# Side-chain replacements in a minibinder against UreD

The target is urease accessory protein UreD from Pseudonocardiales.

Target sequence: MTLTAGAATGLSAVDATARLRLVDGRLTWASAPPVVLRRTGPRRVHVVAVGGGPLGGDRLRLRVELGPGERLAVHSAAATVVQPGRDAGAVASCAVEAELAAGSAFDWRPEPTVVCDGAAWEPSVRLDLAEGARARVVEQLVLGRTGQDGGRCAATLRAGVAGAPVLATTTLLDGADPVLTGLGGTGGARSVGTVLVVGPGAPAGEESGDDDAVWARTPLDGPGSLLTALGGTRAVAGVLAREGGAQRPWW

Starting binder sequence: SPEERMQRILDEEGLSPSNRAELMSPLQFAVDRGSEVYIERSFYLAELIGKQRNDLANESGAARAA

Predicted complex (target, then binder):
Amino acid sequence: MTLTAGAATGLSAVDATARLRLVDGRLTWASAPPVVLRRTGPRRVHVVAVGGGPLGGDRLRLRVELGPGERLAVHSAAATVVQPGRDAGAVASCAVEAELAAGSAFDWRPEPTVVCDGAAWEPSVRLDLAEGARARVVEQLVLGRTGQDGGRCAATLRAGVAGAPVLATTTLLDGADPVLTGLGGTGGARSVGTVLVVGPGAPAGEESGDDDAVWARTPLDGPGSLLTALGGTRAVAGVLAREGGAQRPWW
Amino acid sequence: SPEERMQRILDEEGLSPSNRAELMSPLQFAVDRGSEVYIERSFYLAELIGKQRNDLANESGAARAA
């Protein structure tokens, strides 16, 4: 079946799965453009986005496996800018799926993601932790570039420890929906940040603040906590830098 | 050539130097790979960003001259 892509539309969505594995001290990986993986340190990898996008309709995945006791930090090289595809309302998705063996430690800290006007973005992170494993996730979403209202986002975080769920949450944002951006929703905030920490020794205390951004940390049903920050883009970035254990690997 | 087509789009849309740099990187990736898919995505992005800029200028009454 060929409605010829180049002749009919000229634009094709991308379906790609990159894989990253650190077992027995050996790091192996398979890039899948537009998701390219580069080792940038002994226990550090960066995701490099190539080829533009994400565009609506793209289906991207990063699968991570850490063997017992292995430690790995993964970052992105630049901010992610999500744009609409040619088909109105087509969803772009990116799933990070990590299997974390006993005693391993995983840190996922991408640069911010901007969800542009007309875009529909459904990112997800799923963490499957064995007993004694640890993980940290630090993410920032921004509604639109300067001057835009921003698109729509449904961001999902799921974590389980030894088969028991400790977190399942979805954050909904819609820059064009006055109910969600008004007083009953985000209160006009342009950015949301999250810090998830799971595992032994993870901070689990309740805290909150309202310096430049409003933020709160609440304990999980298990070792760890979830922090959510809401405010202007720079203010949220500041909270994430202070409260996310910024530059140090959690381990 | 894909580079000539991109340059025409950039000129017609009146995009800033920083937008031009942002849009040339995906095109260079696409050309280096010989990928028609990524070449067309690059053109789409340039036209989309141009449209977004024009929509913003119409709403604010401020035009972005070339």

All structures and binding effects here are computed, not measured.

## p.Pro26Lys and p.Tyr44Lys

Binder Pro26 rests on target Gly51 and Gly52, while binder Tyr44 meets target Leu11, Leu55 and Pro84 through Arg86, hydrogen-bonding to the Pro84 and Gly85 backbone. What happens when both become lysine?

The modelled interaction gets much weaker, and the starting design remains the incumbent, or best so far. No reliable binding arrangement emerges. Losing the tyrosine's contacts is a plausible cause, although either replacement could be responsible.

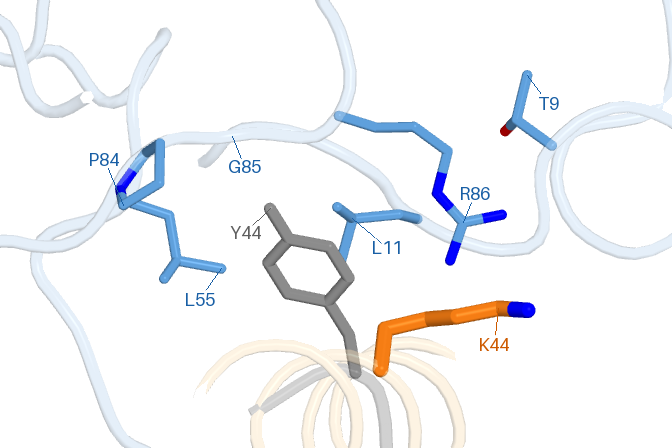
The p.Tyr44Lys variant is laid onto the earlier pose near target Leu11, Leu55 and Pro84, with the old side chain gray, the new one orange and target residues blue. In every panel, a dashed line is a polar contact in that particular model; the discussion ignores those that don't recur across predictions.

## p.Glu40Gln

Binder Glu40 only grazes target Gly10 and Leu11. What does neutral glutamine do here?

It is predicted to be tolerated, and the incumbent stays. Glutamine makes the same faint contacts, suggesting that this negative charge matters little.

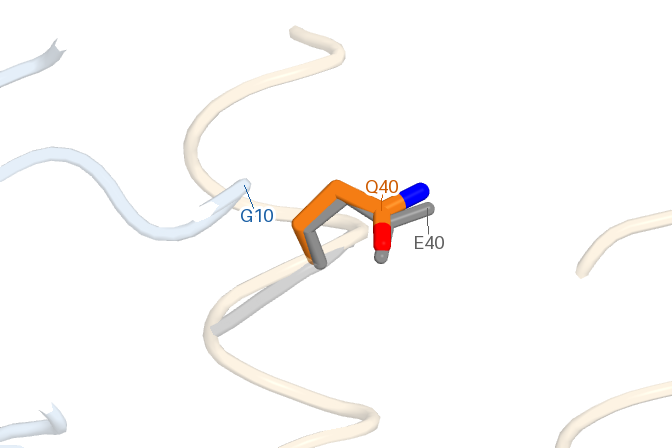
Binder p.Glu40Gln appears beside target Gly10.

## p.Tyr38Phe

Binder Tyr38 lies against target Val14, Pro34 and Gly51. What if it loses its hydroxyl to become phenylalanine?

The modelled interaction is essentially unchanged, so tyrosine stays. Phenylalanine keeps those contacts and adds target Pro33, which implies that the ring does the work.

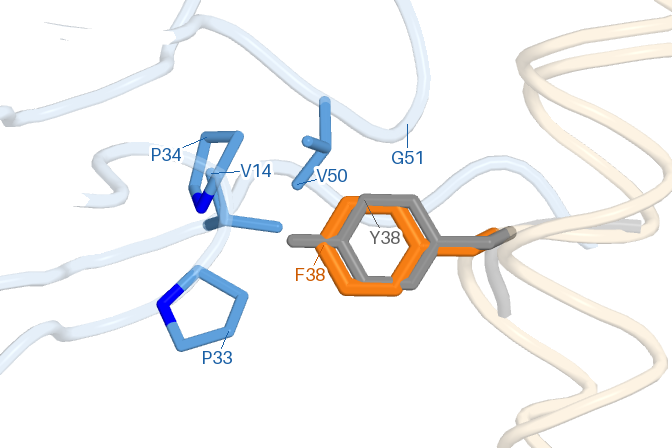
Target Val14, Pro33, Pro34 and Gly51 surround p.Tyr38Phe.

## p.Arg41Tyr

Binder Arg41 forms a salt bridge with target Asp58, hydrogen-bonds to the target backbone at Ser12 and Gly52, and touches target Leu11, Val14 and Leu55. How does tyrosine compare?

It is predicted to be severely damaging and is dropped. The variant has no dependable placement on UreD, probably because a rigid, neutral ring cannot reproduce arginine's charge pairing and multiple hydrogen bonds.

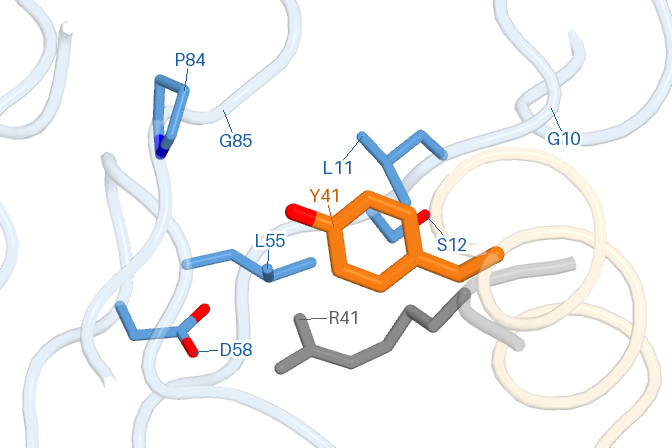
The p.Arg41Tyr variant is overlaid on the earlier pose near target Ser12, Leu55 and Asp58.

## p.Phe29Gln and p.Gln52Tyr

Binder Phe29 covers target Val50 and Gly51, and binder Gln52 hydrogen-bonds to target Gln83. What follows from making them glutamine and tyrosine, respectively?

The pair is expected to hurt greatly, and the incumbent stands. The complex is too uncertain to read contacts from. Lost nonpolar packing, a disrupted hydrogen bond or both could be to blame.

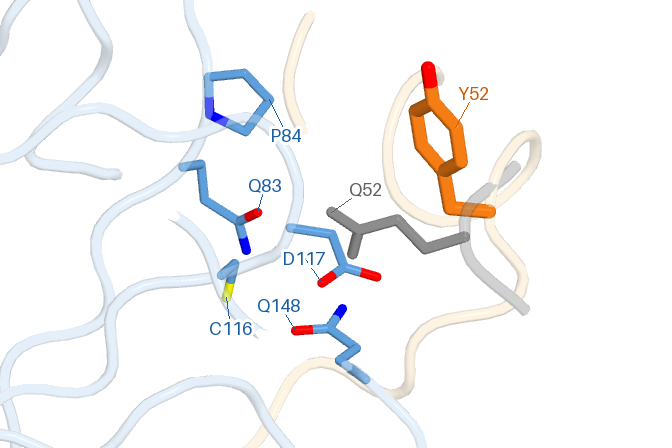
Binder p.Gln52Tyr is shown with target Gln83, Asp117 and Gln148.

## p.Glu59Arg

Glu59, in the binder's third helix, has no steady target contact. What does reversing its charge with arginine do?

The modelled interaction gets stronger, making this variant the incumbent. Arg59 hydrogen-bonds to the backbone of target Gly147. Arginine is longer than glutamate and can donate hydrogen bonds, which likely lets it engage this loop.

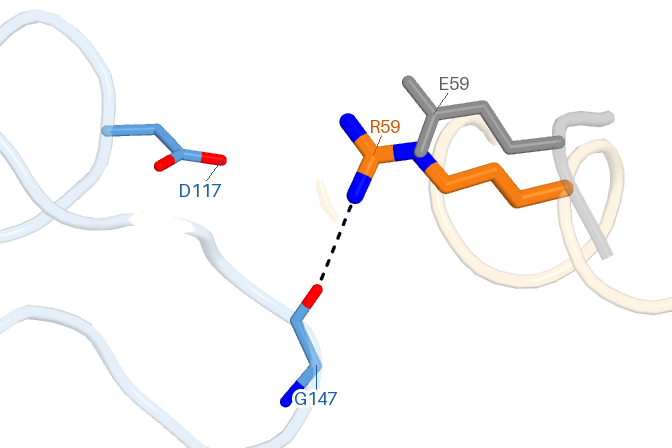
Target Asp117 and Gly147 are drawn beside p.Glu59Arg.

## p.Pro26Ile and p.Leu56Ile

Binder Pro26 sits on target Gly51 and Gly52, and binder Leu56 on target Gly147. How does isoleucine fare at both positions?

Together they are predicted to be advantageous and are carried forward. Ile26 keeps both glycine contacts, Ile56 reaches target Gln148 as well as Gly147, and binder Glu40 settles against target Gly10. A more regular second helix without proline, or a closer fit at 56, might explain the gain, but this round cannot separate them.

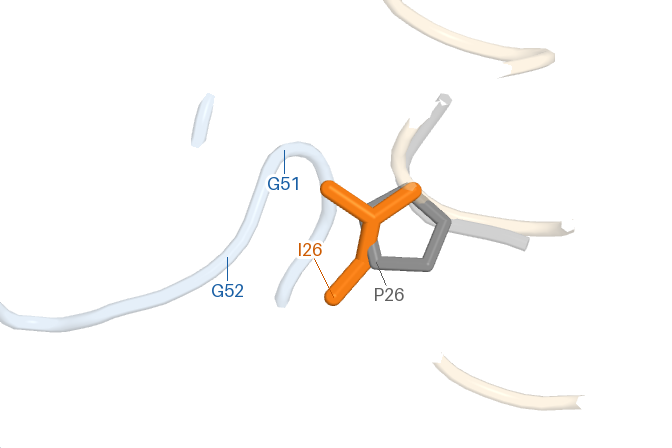
Binder p.Pro26Ile faces target Gly51 and Gly52.

## p.Asn19Glu and p.Phe29Trp

In the binder's second helix, Asn19 has no lasting target contact, while Phe29 now touches target Pro33, Val50 and Gly51. What if they become glutamate and tryptophan?

The combination is expected to help, and both join the incumbent. Glu19 still has no steady partner and Trp29 meets the same residues, so the contacts leave the gain unexplained. The larger ring may cover the patch better, though neither replacement is tested alone.

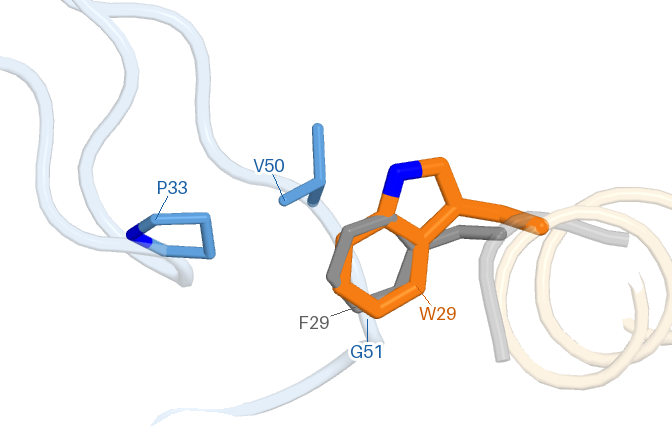
Binder p.Phe29Trp appears with target Pro33, Val50 and Gly51.

## p.Leu45Val

Binder Leu45 nestles against target Gly52, Leu55 and Gln83. What is the effect of the shorter valine?

The modelled interaction gets weaker, so leucine stays. Valine retains target Gly52 and Leu55 but loses Gln83, suggesting that spanning this site takes leucine's length.

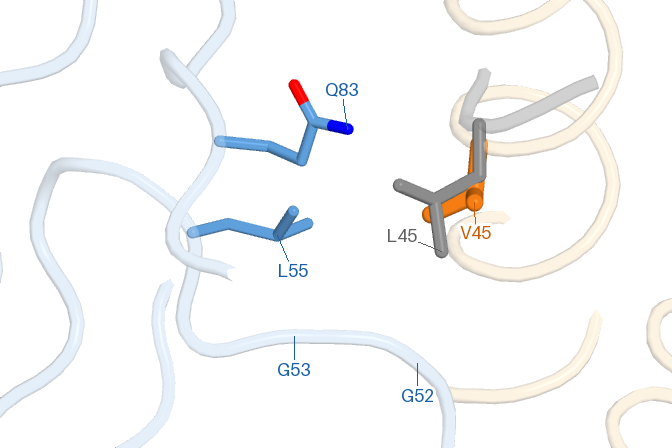
Target Gly52, Leu55 and Gln83 frame p.Leu45Val.

## p.Val37Ile and p.Leu48Phe

Binder Val37 touches target Ser12, and binder Leu48 touches target Gln83 and Pro84. What happens when they grow into isoleucine and phenylalanine?

The pair is predicted to be highly damaging and is discarded. No trustworthy bound structure results. The phenyl ring may crowd the target around Pro84, but a contribution from Ile37 cannot be excluded.

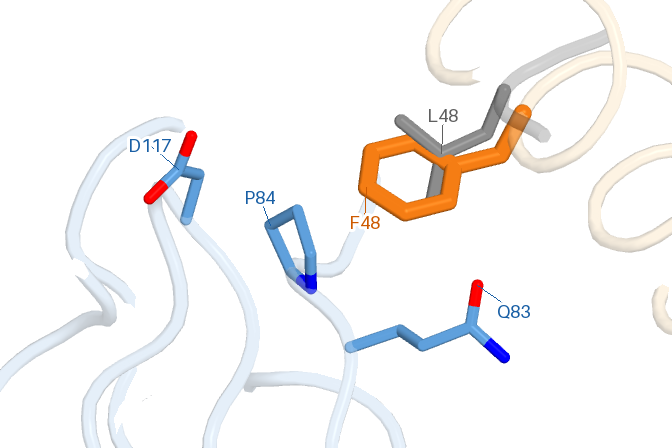
Binder p.Leu48Phe is drawn near target Gln83, Pro84 and Asp117.

## p.Tyr44Gln and p.Leu45Lys

Binder Tyr44 spans target Leu11, Leu55 and Pro84 through Arg86, while its neighbor Leu45 meets target Gly52, Leu55 and Gln83. How do glutamine and lysine serve in their places?

They are expected to hurt badly, and neither is kept. The binder cannot be placed with confidence. Two flexible polar side chains probably make poor cover for the target's leucines, though their separate effects are unknown.

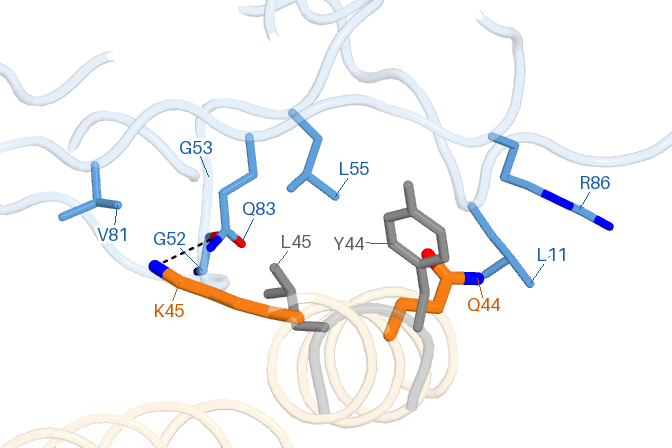
Binder p.Tyr44Gln and p.Leu45Lys appear among target Leu11, Leu55, Gln83 and Arg86.

## p.Arg53Asn

Arg53, in the binder's third helix, makes no consistent target contact. What does asparagine change?

The modelled interaction strengthens, and the variant becomes the incumbent. Asn53 hydrogen-bonds to target Arg145, and binder Gln52 now does too. Exchanging a positive charge for a neutral amide plausibly removes repulsion while offering the target's arginine an acceptor.

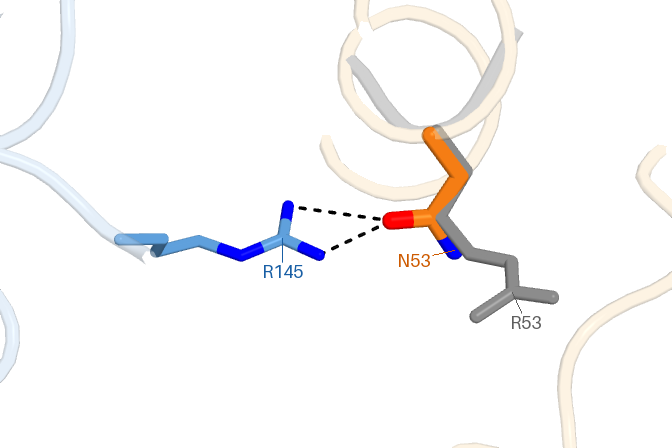
Binder p.Arg53Asn sits beside target Arg145.

## p.Glu36Pro and p.Val37Leu

Binder Glu36 brushes target Gly10, and binder Val37 rests on target Ser12. What comes of making them proline and leucine?

The pair is predicted to be tolerated, without displacing the incumbent. Pro36 has no steady contact, and Leu37 adds target Val14 just as binder Arg41 loses it. That trade may leave little net change.

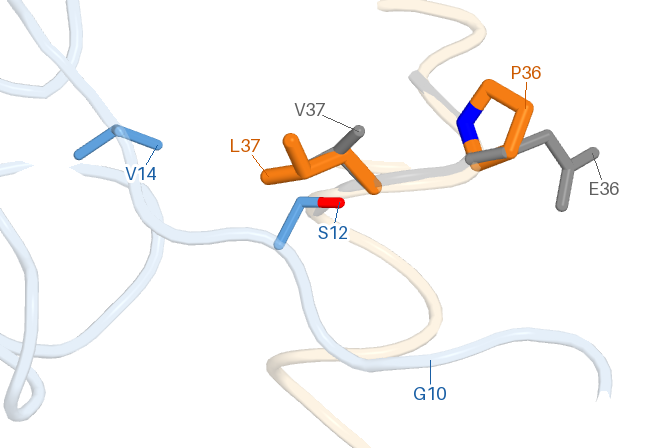
Binder p.Glu36Pro and p.Val37Leu are shown with target Gly10, Ser12 and Val14.

## p.Arg41Lys and p.Ile56Leu

Binder Arg41 bonds to target Asp58, Ser12 and Gly52, while binder Ile56 lies against target Gly147 and Gln148. What if the first becomes lysine and the second returns to leucine?

The modelled interaction gets far weaker, and both are rejected. Lys41 still touches target Leu11 and Leu55, but loses Val14 and the Asp58 salt bridge, and its backbone bonds shift to Gly51 and Gly53. Leu56 loses target Gln148, and binder Leu45 loses target Leu55. Positive charge alone seems unable to replace arginine's forked, planar tip, although the reversion may share the blame.

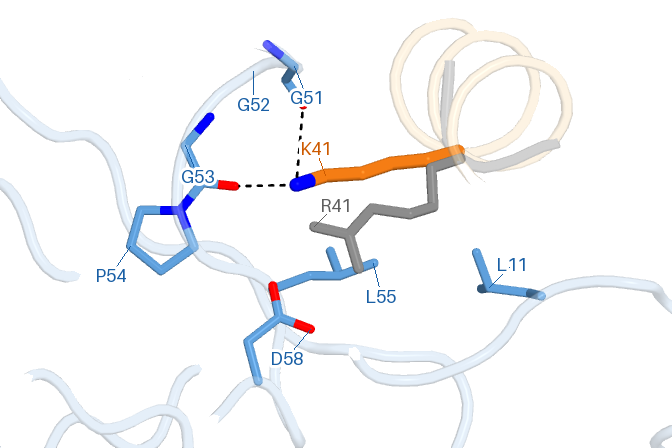
Target Gly51, Gly53, Leu55 and Asp58 surround p.Arg41Lys.

## p.Ile56Phe

Binder Ile56 contacts target Gly147 and Gln148. How does phenylalanine suit this loop?

It is expected to hurt, so isoleucine remains. Phe56 touches only target Gly147, and binder Asn53 loses its hydrogen bond to target Arg145. The bulky ring likely fits less well and disturbs its neighbors.

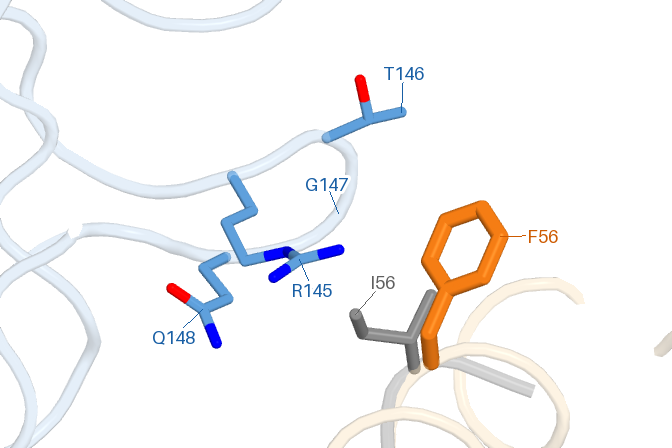
Binder p.Ile56Phe is drawn against target Arg145 through Gln148.

## p.Val37Leu

Binder Val37 leans on target Ser12. What does leucine do by itself?

The modelled interaction stays about level, and valine is retained. Leu37 simply keeps the Ser12 contact, so this position apparently has room for extra bulk but gains little from it.

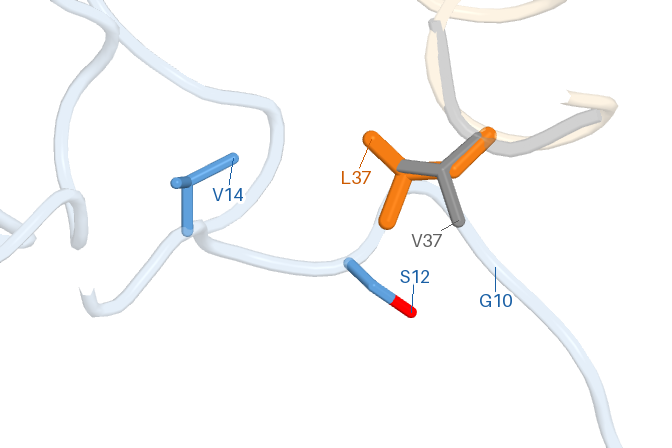
Binder p.Val37Leu appears near target Gly10, Ser12 and Val14.

## p.Tyr44Trp and p.Ile49Met

Binder Tyr44 contacts target Leu11, Leu55 and Pro84 through Arg86, whereas binder Ile49 only skims target Gln83 and Arg145. How do tryptophan and methionine compare?

The pair is predicted to be damaging, and the incumbent holds. Trp44 keeps most contacts, including the backbone hydrogen bond to target Pro84, but loses the packing against that proline and the bond to Gly85. Met49 has no stable partner. A poorer ring fit is plausible, though this round does not isolate it.

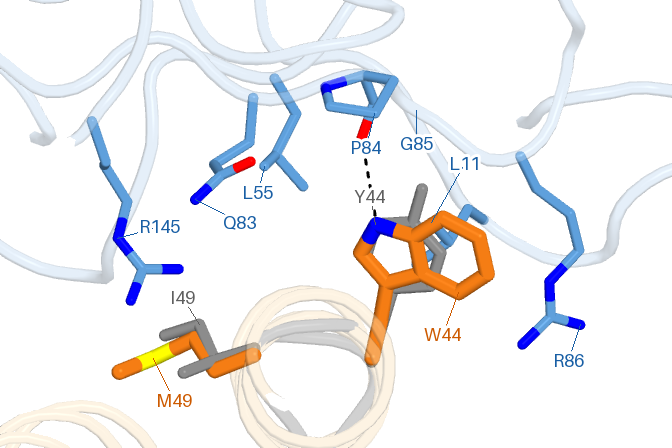
Binder p.Tyr44Trp and p.Ile49Met are shown with target Gln83, Pro84, Gly85 and Arg145.

## The resulting design

Which design comes out best?

It carries p.Asn19Glu, p.Pro26Ile, p.Phe29Trp, p.Arg53Asn, p.Leu56Ile and p.Glu59Arg. Its modelled interaction is far stronger than the starting design's, and its interface is confidently predicted.

Final sequence: SPEERMQRILDEEGLSPSERAELMSILQWAVDRGSEVYIERSFYLAELIGKQNNDIANRSGAARAA

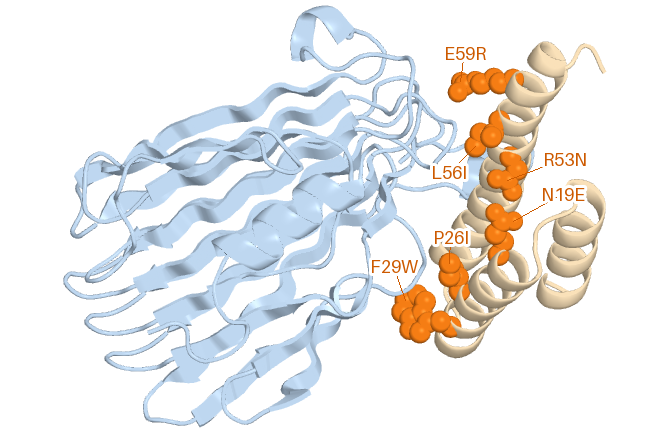
The whole complex shows the target in pale blue, the binder in pale orange and the side chains that differ from the start as orange spheres.

What does UreD want from a binder?

The predictions favor a core on the binder's third helix. Arg41 pairs with target Asp58 and bonds to loop backbone, Tyr44 holds target Pro84 and Gly85, and Leu45 and Leu48 supply nonpolar packing around target Leu55 and Gln83. Nearby, they favor aromatic rings at binder positions 29 and 38, with Ile26 over target Gly51 and Gly52.

Farther along, the favored design offers the amides of Gln52 and Asn53 to target Arg145, and Ile56 to target Gly147 and Gln148. Binder Arg59 bonds to target Gly147 and, in the final model, forms a salt bridge with Asp117.

Binder positions 36, 37 and 40 appear to allow some variation. The predictions argue against tyrosine at 41, valine at 45 and phenylalanine at 56. From paired replacements only, they also caution against lysine at 41 or 45, replacing Tyr44, glutamine at 29, and aromatic rings at 48 or 52.